# A nanobody against the molybdopterin synthase sulfur carrier subunit

A tyrosine on a strand of the target offers a binder both an aromatic ring for packing and a backbone for hydrogen bonding. It belongs to the molybdopterin synthase sulfur carrier subunit of a Gammaproteobacteria bacterium, and the binder is a 125-residue nanobody. All structures and binding effects here are inferred by computation, not measured.

Target sequence: MATLFFNSELEKITERRKIYIKSKTYKDFIEEVLSIFPDLQGSGLMEMALAIDGEIIHEPFLVAIPDNSELHFVFKISGG

Starting nanobody: QVQLVESGGGSVQAGGSLRLSCAASGRYIIHYNMAWFRQAPGKERENVAVIDDFGEDTYYAESVKGRFTISRDNAKNTVYLQMNSLKPEDTAVYYCAAVKIGRRLKRGEKEFAYWGQGTQVTVSS

In silico complex, binder last:
Amino acid sequence: MATLFFNSELEKITERRKIYIKSKTYKDFIEEVLSIFPDLQGSGLMEMALAIDGEIIHEPFLVAIPDNSELHFVFKISGG
Amino acid sequence: QVQLVESGGGSVQAGGSLRLSCAASGRYIIHYNMAWFRQAPGKERENVAVIDDFGEDTYYAESVKGRFTISRDNAKNTVYLQMNSLKPEDTAVYYCAAVKIGRRLKRGEKEFAYWGQGTQVTVSS
């Protein structure tokens, strides 16, 4: 399994710094997060970038989530 | 649906130790806070201990602090209660319980959605 760390904006909703993630695909991972925290619906989770072990994944639907990985949602930086 | 099955109960002399186990099936417990409750004859069921999903936040009833330890092994989908320095007052049916994680650690009996059948612990003088 992996660990998802919430950024400061998402943490305002979840009131938790992290959760375990059992999903192996990006689609299942998003569904897993929303099943635990329905209040995150509409927070644009899929519009944020996903980082796996510090590396931003450009095509998240094409990659597997490794066991023991650390996951972060990262806001896009405009102008960057 | 989470199914919970307790084991490890039995009879022991005062001052002894027991280790209770709660095996979960149907779902992984990684998204659940887990708890032990107990009910002595003629008494209301009371919270004994609670542990969050990471094992970083715990609660213990005052009557068991320093003597009982709740722990979890997410890989084995199992929760434990190590009970040391047992007293006759600890005699009860012990229940494992689960609730989905949320904003804070919940302790009340009514907050827990899934319950085991219970295991008897008897401590004799």
């Amino acid at each position: 399994m992996a660990t998802l760390f919430f950024n400061s904006e998402l943490e305002k909703i979840t009131e938790r710094r992290k959760i375990y993630i059992k999903s192996k695909t990006y689609k299942d991972f998003i569904e897993e997060v929303l099943s635990i925290f329905p209040d995150l619906q509409g927070s644009g989770l899929m519009e944020m970038a996903l980082a796996i072990d510090g590396e931003i994944i450009h095509e998240p639907f094409l990659v597997a989530i490794p066991d023991n990985s650390e996951l972060h949602f990262v806001f896009k930086i405009s102008g960057g | 649906q989470v199914q919970l099955v307790e084991s490890g109960g039995g009879s022991v002399q005062a001052g002894g130790s027991l280790r209770l186990s709660c095996a979960a099936s149907g779902r992984y417990i990684i998204h659940y806070n887990m708890a032990w409750f107990r009910q002595a004859p003629g008494k209301e069921r009371e919270n004994v201990a609670v542990i969050d999903d990471f094992g970083e936040d715990t609660y213990y009833a005052e009557s068991v602090k320093g003597r009982f330890t709740i722990s979890r092994d997410n890989a084995k989908n199992t929760v434990y209660l190590q009970m040391n320095s047992l007293k006759p007052e600890d005699t009860a049916v012990y229940y494992c319980a689960a609730v989905k994680i949320g904003r804070r650690l919940k302790r009340g009996e009514k907050e827990f959605a899934y319950w085991g059948q219970g295991t008897q612990v008897t401590v004799s003088s």

Numbering runs sequentially along each chain and follows no antibody scheme. The tyrosine is target Tyr20: binder Ile30 and Phe54 rest against it, and binder His31 hydrogen-bonds to its backbone. Each round makes replacements in the nanobody's binding loops (CDR1, CDR2 and CDR3) and is compared with the baseline, the best design so far.

## CDR1 at Tyr20 and CDR3 at Glu15 of the target

Round 1 makes Ile30Trp in CDR1 and Arg103His in CDR3. Ile30 lies against target Met1, Tyr20 and Lys22, while Arg103 touches target Glu15 and forms a salt bridge with Asp39. Predicted affinity is much lower, and the baseline stands. The variant has no reliable bound arrangement. Tryptophan may be too bulky, and a short, mostly neutral histidine probably cannot keep the salt bridge.

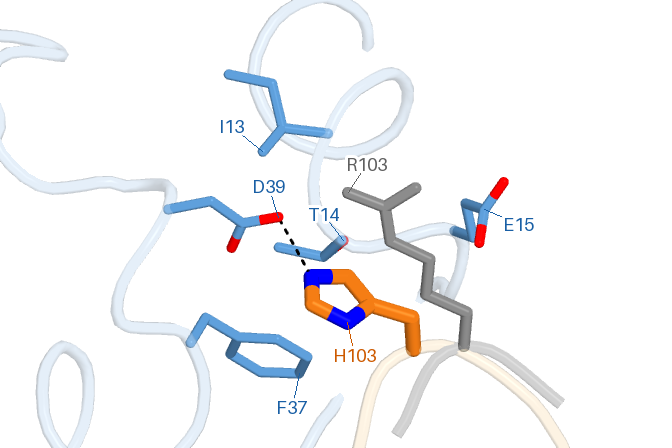
Arg103His near target Glu15, Phe37 and Asp39, with the old side chain gray, the new one orange and target residues blue. These views use one predicted model apiece and draw its polar contacts as dashes; only those that persist from model to model count as bonds in the text.

Round 2 tries Ile30Ala and Arg103Ile, changing the same contacts around target Tyr20 and Asp39. This pair has lower predicted affinity and is dropped. Its placement on the target is uncertain. Alanine likely gives up nonpolar contact, and isoleucine has no charge to offer an aspartate.

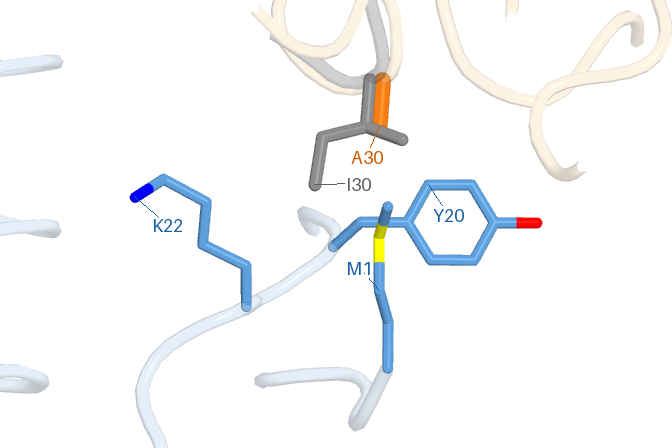
Ile30Ala beside target Met1, Tyr20 and Lys22.

## CDR2 and its neighbors along the target's basic stretch

Round 3 brings Asp53Ser and Glu56Val to CDR2, where the original acids form salt bridges with target Arg16 and Lys18, respectively. The result is far lower predicted affinity, so neither stays. No dependable contacts emerge, but removing the negative charges that face these basic residues is a plausible cause.

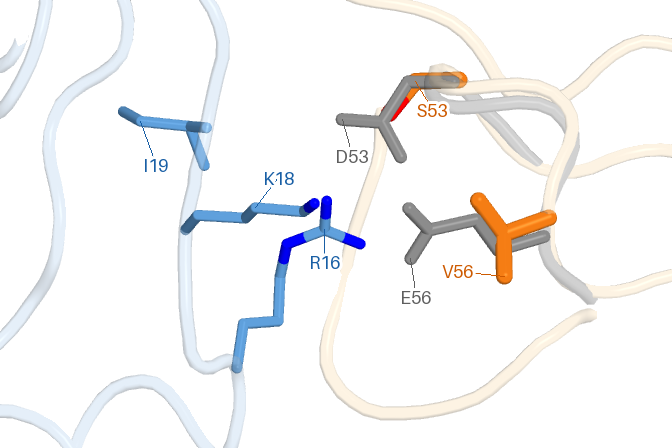
Glu56Val and Asp53Ser, overlaid on the baseline pose, near target Arg16, Lys18 and Ile19.

Round 4 combines Phe54Tyr in CDR2 with Ile101Leu and Lys106Arg in CDR3. Phe54 covers target Thr3, Lys18, Ile19 and Tyr20, Ile101 meets target Ile36, and Lys106 has no stable partner. Predicted affinity falls sharply, and the baseline is unchanged. The complex is too uncertain to interpret. Although each replacement is conservative, an added hydroxyl or a shifted branch could disturb a close fit.

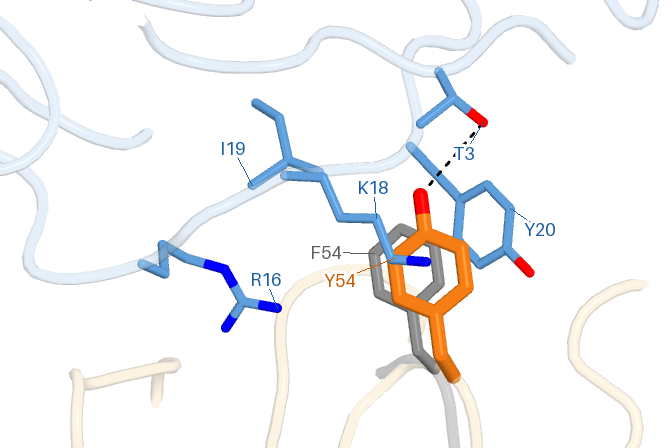
Phe54Tyr with target Thr3, Lys18, Ile19 and Tyr20.

In round 5, Asp53Ala replaces the partner of target Arg16, and Phe54Leu replaces the ring lying over target Lys18 to Tyr20. The variant is set aside with much lower predicted affinity. It finds no convincing binding mode, perhaps because it loses a charge pair and a broad, flat packing surface together.

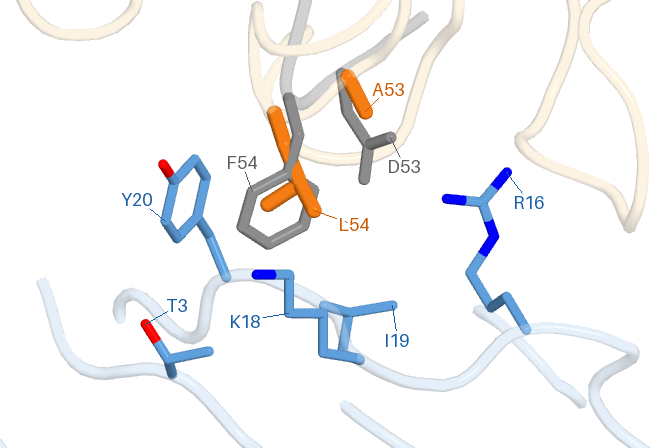
Phe54Leu and Asp53Ala near target Arg16, Lys18 and Tyr20.

Round 6 spans the loops with Ile30Gln, Asp53Arg and Arg103Pro. The old residues' partners include target Tyr20, Arg16 and Asp39, respectively. Predicted affinity is far lower, and the starting design remains the baseline. Without a trustworthy structure, several causes stay open: glutamine makes a packing position polar, arginine may repel target Arg16, and proline removes a charge while restricting the backbone.

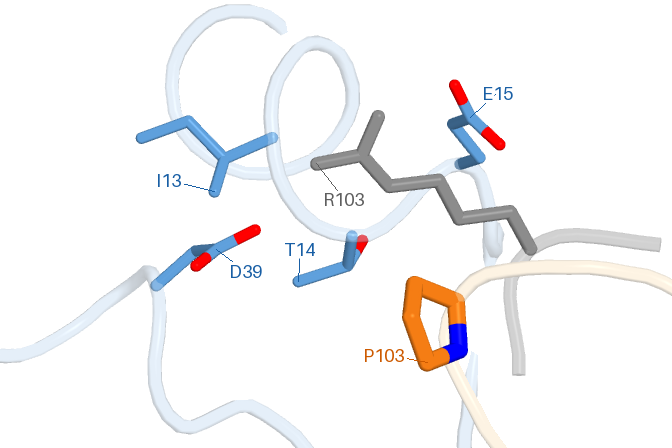
Arg103Pro near target Thr14, Glu15 and Asp39.

## The rim at target Lys22 and Ser35

Round 7 pairs Tyr28Thr in CDR1 with Lys100Leu in CDR3. Tyr28 leans on target Lys22, and Lys100 only grazes target Ser35. Predicted affinity is higher, and both replacements enter the baseline.

Thr28 keeps just a faint contact with target Lys22, Leu100 brushes target Ser35 and Ile36, and binder Ile101 gains packing against target Ile19. Leucine may suit the nonpolar helix surface better than lysine and help its neighbor settle, though the effects of the two replacements cannot be separated.

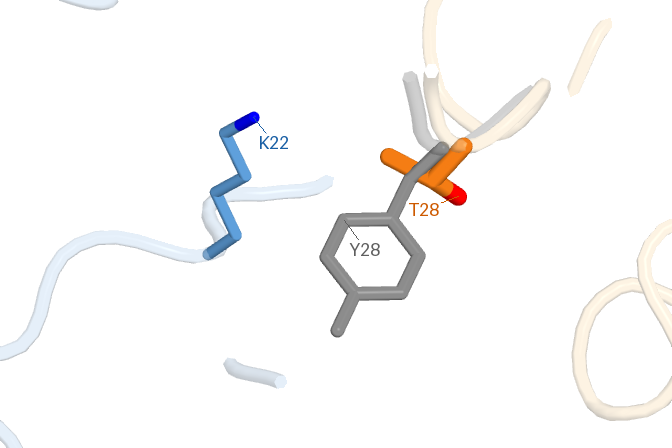
Tyr28Thr beside target Lys22.

## The center, from target Arg16 to Tyr20

Round 8 introduces Asn33Asp in CDR1, Asp53Pro in CDR2 and Gly102Ser in CDR3. Asn33 has no lasting target contact, Asp53 pairs with target Arg16, and Gly102 lightly touches target Thr14, Arg16 and Phe37. Together they give higher predicted affinity, and all are carried forward.

Asp33 now makes the salt bridge to target Arg16, Pro53 sits against target Tyr20, and Ser102 skims target Thr14, Ile36 and Phe37. The likely advantage is that moving the acid to CDR1 preserves the charge pair and frees position 53 for packing. The earlier replacements of Asp53 supply no substitute acid.

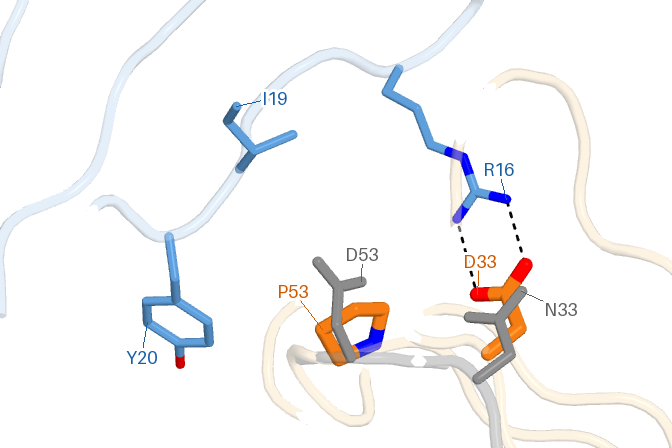
Asp53Pro and Asn33Asp with target Arg16, Ile19 and Tyr20.

Round 9 tests Phe54Tyr, Glu56Asp and Ser102Gly. Phe54 lies over the target's Tyr20 strand, Glu56 pairs with target Lys18, and Ser102 makes only glancing contacts. Predicted affinity drops steeply, leaving the round 8 baseline in place. The new contacts cannot be assigned. Aspartate keeps the charge but may lack the reach, and the tyrosine hydroxyl may be hard to accommodate.

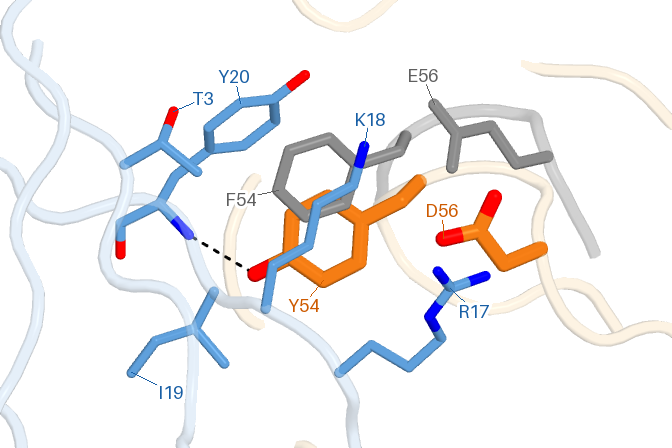
Phe54Tyr and Glu56Asp near target Thr3, Lys18 and Tyr20.

Round 10 makes His31Gly and Ile101Leu. His31 hydrogen-bonds to target Glu32 and the Tyr20 backbone, and presses against Glu32 and Ile36. Ile101 by now nestles among target Arg16, Ile19, Ile36 and Phe37, with a backbone hydrogen bond to Arg16. Much lower predicted affinity rules the pair out. No clear binding mode remains. Glycine cannot reproduce histidine's side-chain interactions, and leucine's different branching may fit the nonpolar patch poorly.

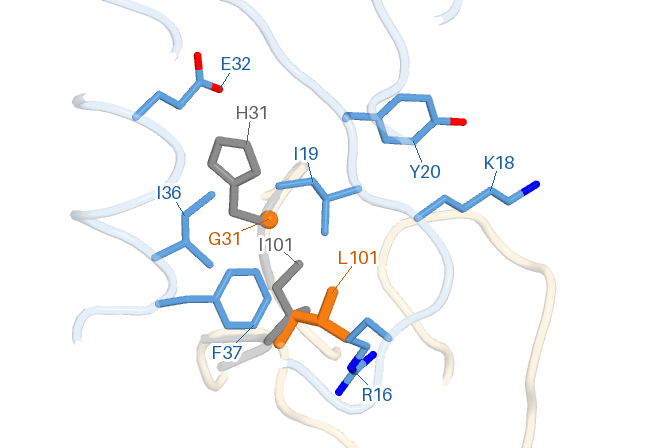
Ile101Leu and His31Gly, overlaid on the baseline pose, with target Ile19, Tyr20, Glu32 and Ile36.

In round 11, Pro53Trp and Ile101Tyr replace the residues resting on target Tyr20 and on the patch around target Ile19 and Ile36. Predicted affinity comes out far lower, and the baseline holds. The variant cannot be placed with confidence; large aromatic rings probably crowd spaces that smaller side chains already fill.

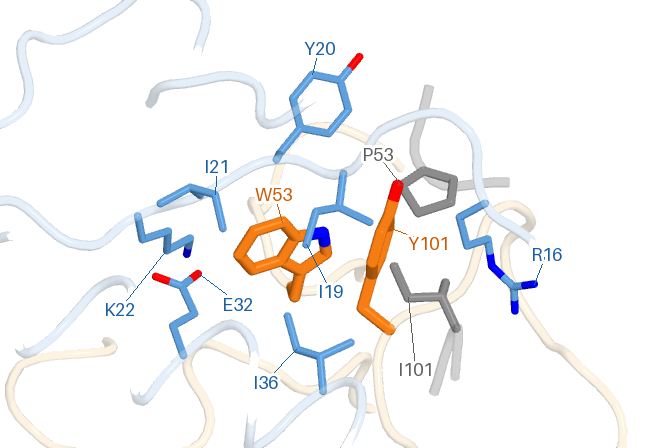
Ile101Tyr and Pro53Trp with target Arg16, Ile19, Tyr20 and Ile36.

Round 12 joins Phe54Tyr and Ser102Gly with Glu111Asp in CDR3. Phe54 covers the strand, Ser102 is in marginal contact, and Glu111 has no consistent target partner. This combination has much lower predicted affinity and is discarded. Its bound geometry is unresolved. Binder Glu56 is intact here, so shortening it is not needed to explain the loss in round 9.

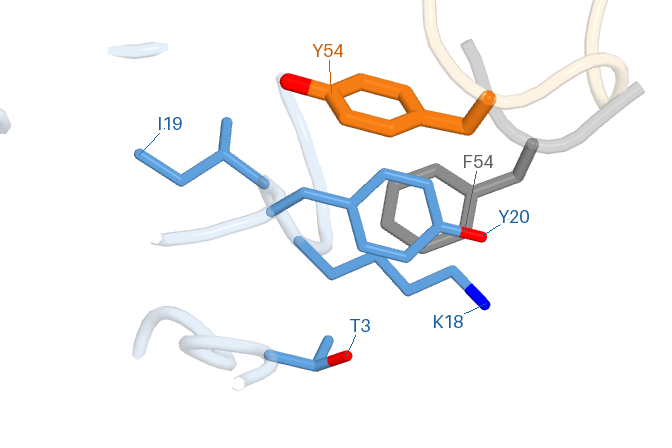
Phe54Tyr beside target Thr3, Lys18, Ile19 and Tyr20.

Round 13 couples Phe54Tyr, on that same strand, with Leu100Asn, where leucine brushes target Ser35 and Ile36. Again predicted affinity is far lower, and neither is kept. There is no reliable complex to inspect. Tyr54 now accompanies large losses with several different companions, which suggests a poorly tolerated hydroxyl, although none of these rounds tests it alone.

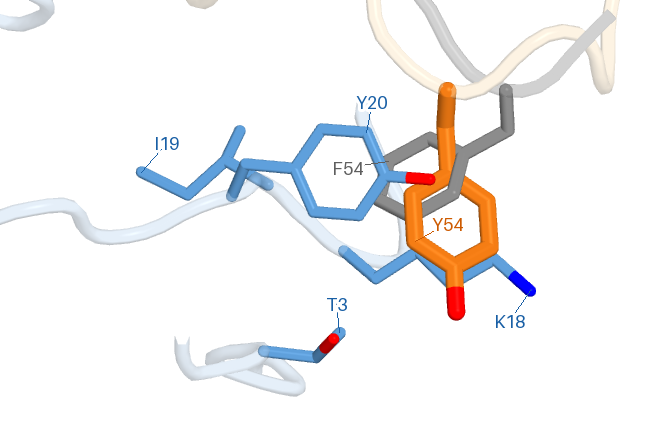
Phe54Tyr shown with target Thr3 and Lys18 to Tyr20.

## The flanks and outer CDR3

Round 14 exchanges isomers through Ile30Leu and Leu100Ile. Ile30 contacts target Met1 and Tyr20, and Leu100 just reaches target Ser35 and Ile36. Predicted affinity is much lower, so the baseline stays.

Leu30 retains the same partners, Ile100 has no steady hold on the target, and binder His31 gains contact with target Lys22. These small differences do not readily explain so large a loss, though side-chain branching may matter at either position.

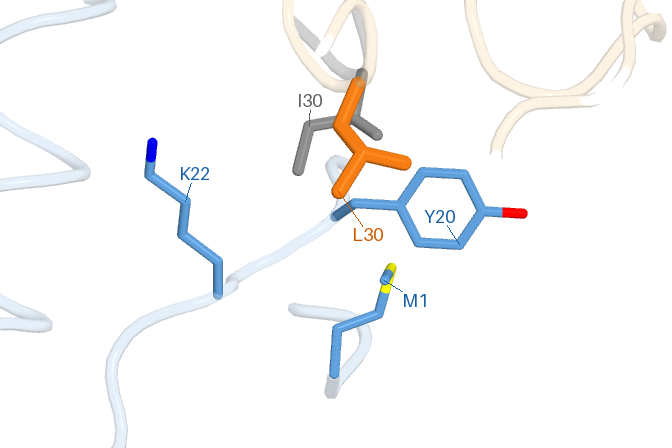
Ile30Leu beside target Met1, Tyr20 and Lys22.

Round 15 tries Ile30Met and Arg103Leu. Ile30 still rests on target Met1 and Tyr20, while Arg103 in this baseline makes a backbone hydrogen bond to target Arg16. With far lower predicted affinity, the variant is not retained. Its position on the target is doubtful. Flexible methionine may pack less snugly, and leucine, though able to make backbone bonds, removes a positive charge near the target's acidic residues.

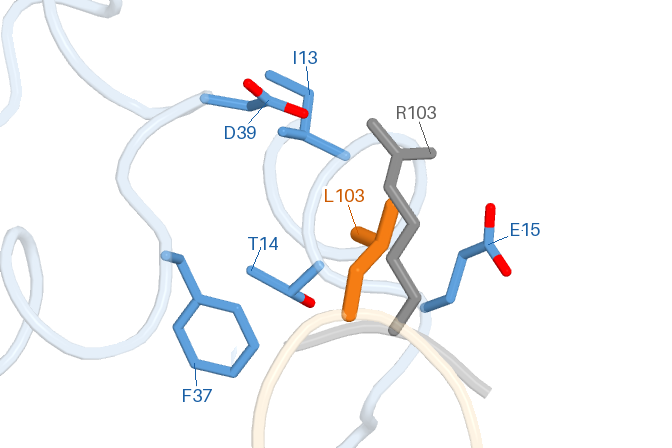
Arg103Leu near target Glu15, Phe37 and Asp39.

Round 16 makes Lys106Ser, Gly108Ser and Phe112Tyr, all at CDR3 positions without persistent target contact. Predicted affinity is higher, and the variant becomes the baseline. The new residues do not engage the target steadily either, so contacts do not explain the gain. An effect on the loop's shape or flexibility is possible.

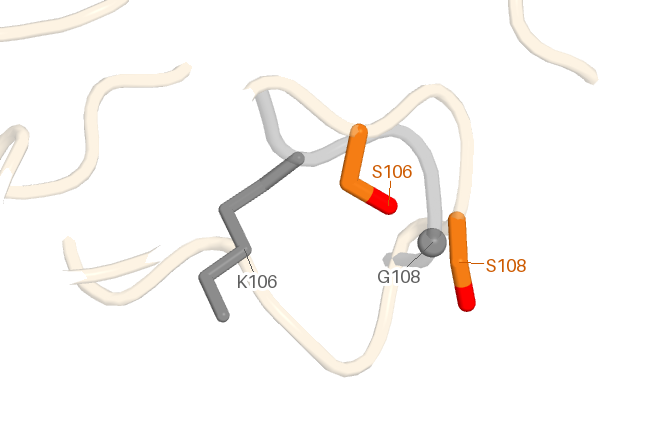
Lys106Ser and Gly108Ser, with no target residue close enough to be drawn.

## The whole interface

The round 16 design is the best overall, with a confidently modelled interface and far higher predicted affinity than the start. It carries Tyr28Thr, Asn33Asp, Asp53Pro, Lys100Leu, Gly102Ser, Lys106Ser, Gly108Ser and Phe112Tyr.

Final nanobody: QVQLVESGGGSVQAGGSLRLSCAASGRTIIHYDMAWFRQAPGKERENVAVIDPFGEDTYYAESVKGRFTISRDNAKNTVYLQMNSLKPEDTAVYYCAAVLISRRLSRSEKEYAYWGQGTQVTVSS

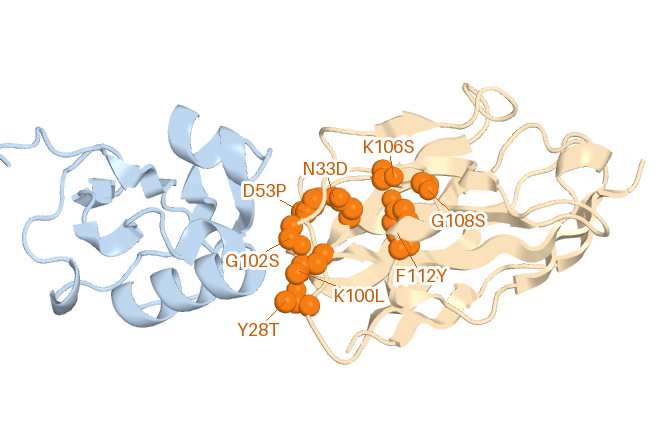
The whole final complex, with the target pale blue, the binder pale orange and side chains that differ from the start as orange spheres.

Because every round changes several residues, preferences at single positions are inferences. The predictions favor closely fitted nonpolar side chains: binder Ile30, Pro53 and Phe54 around target Tyr20, binder Ile101 against target Ile19, Ile36 and Phe37, and binder Leu100 on target Ile36. Binder His31 links strand and helix through hydrogen bonds to the target's Tyr20 backbone and Glu32.

They also favor complementary charges, with binder Asp33 facing target Arg16 and binder Glu56 facing target Lys18. In the final model, binder Arg104 pairs with target Glu15, while binder Ile101 and Arg103 make backbone hydrogen bonds to target Arg16.

The predictions argue against leaving target Arg16 without an acidic partner, stripping away binder His31 or Arg103, and putting large aromatics at binder positions 30, 53 or 101. Even near matches such as Tyr54 and Leu101 appear only in designs with much lower predicted affinity. The favored binder keeps the shapes of its central side chains and an acid for each of the target's Arg16 and Lys18, with more room for change at the rim and in outer CDR3.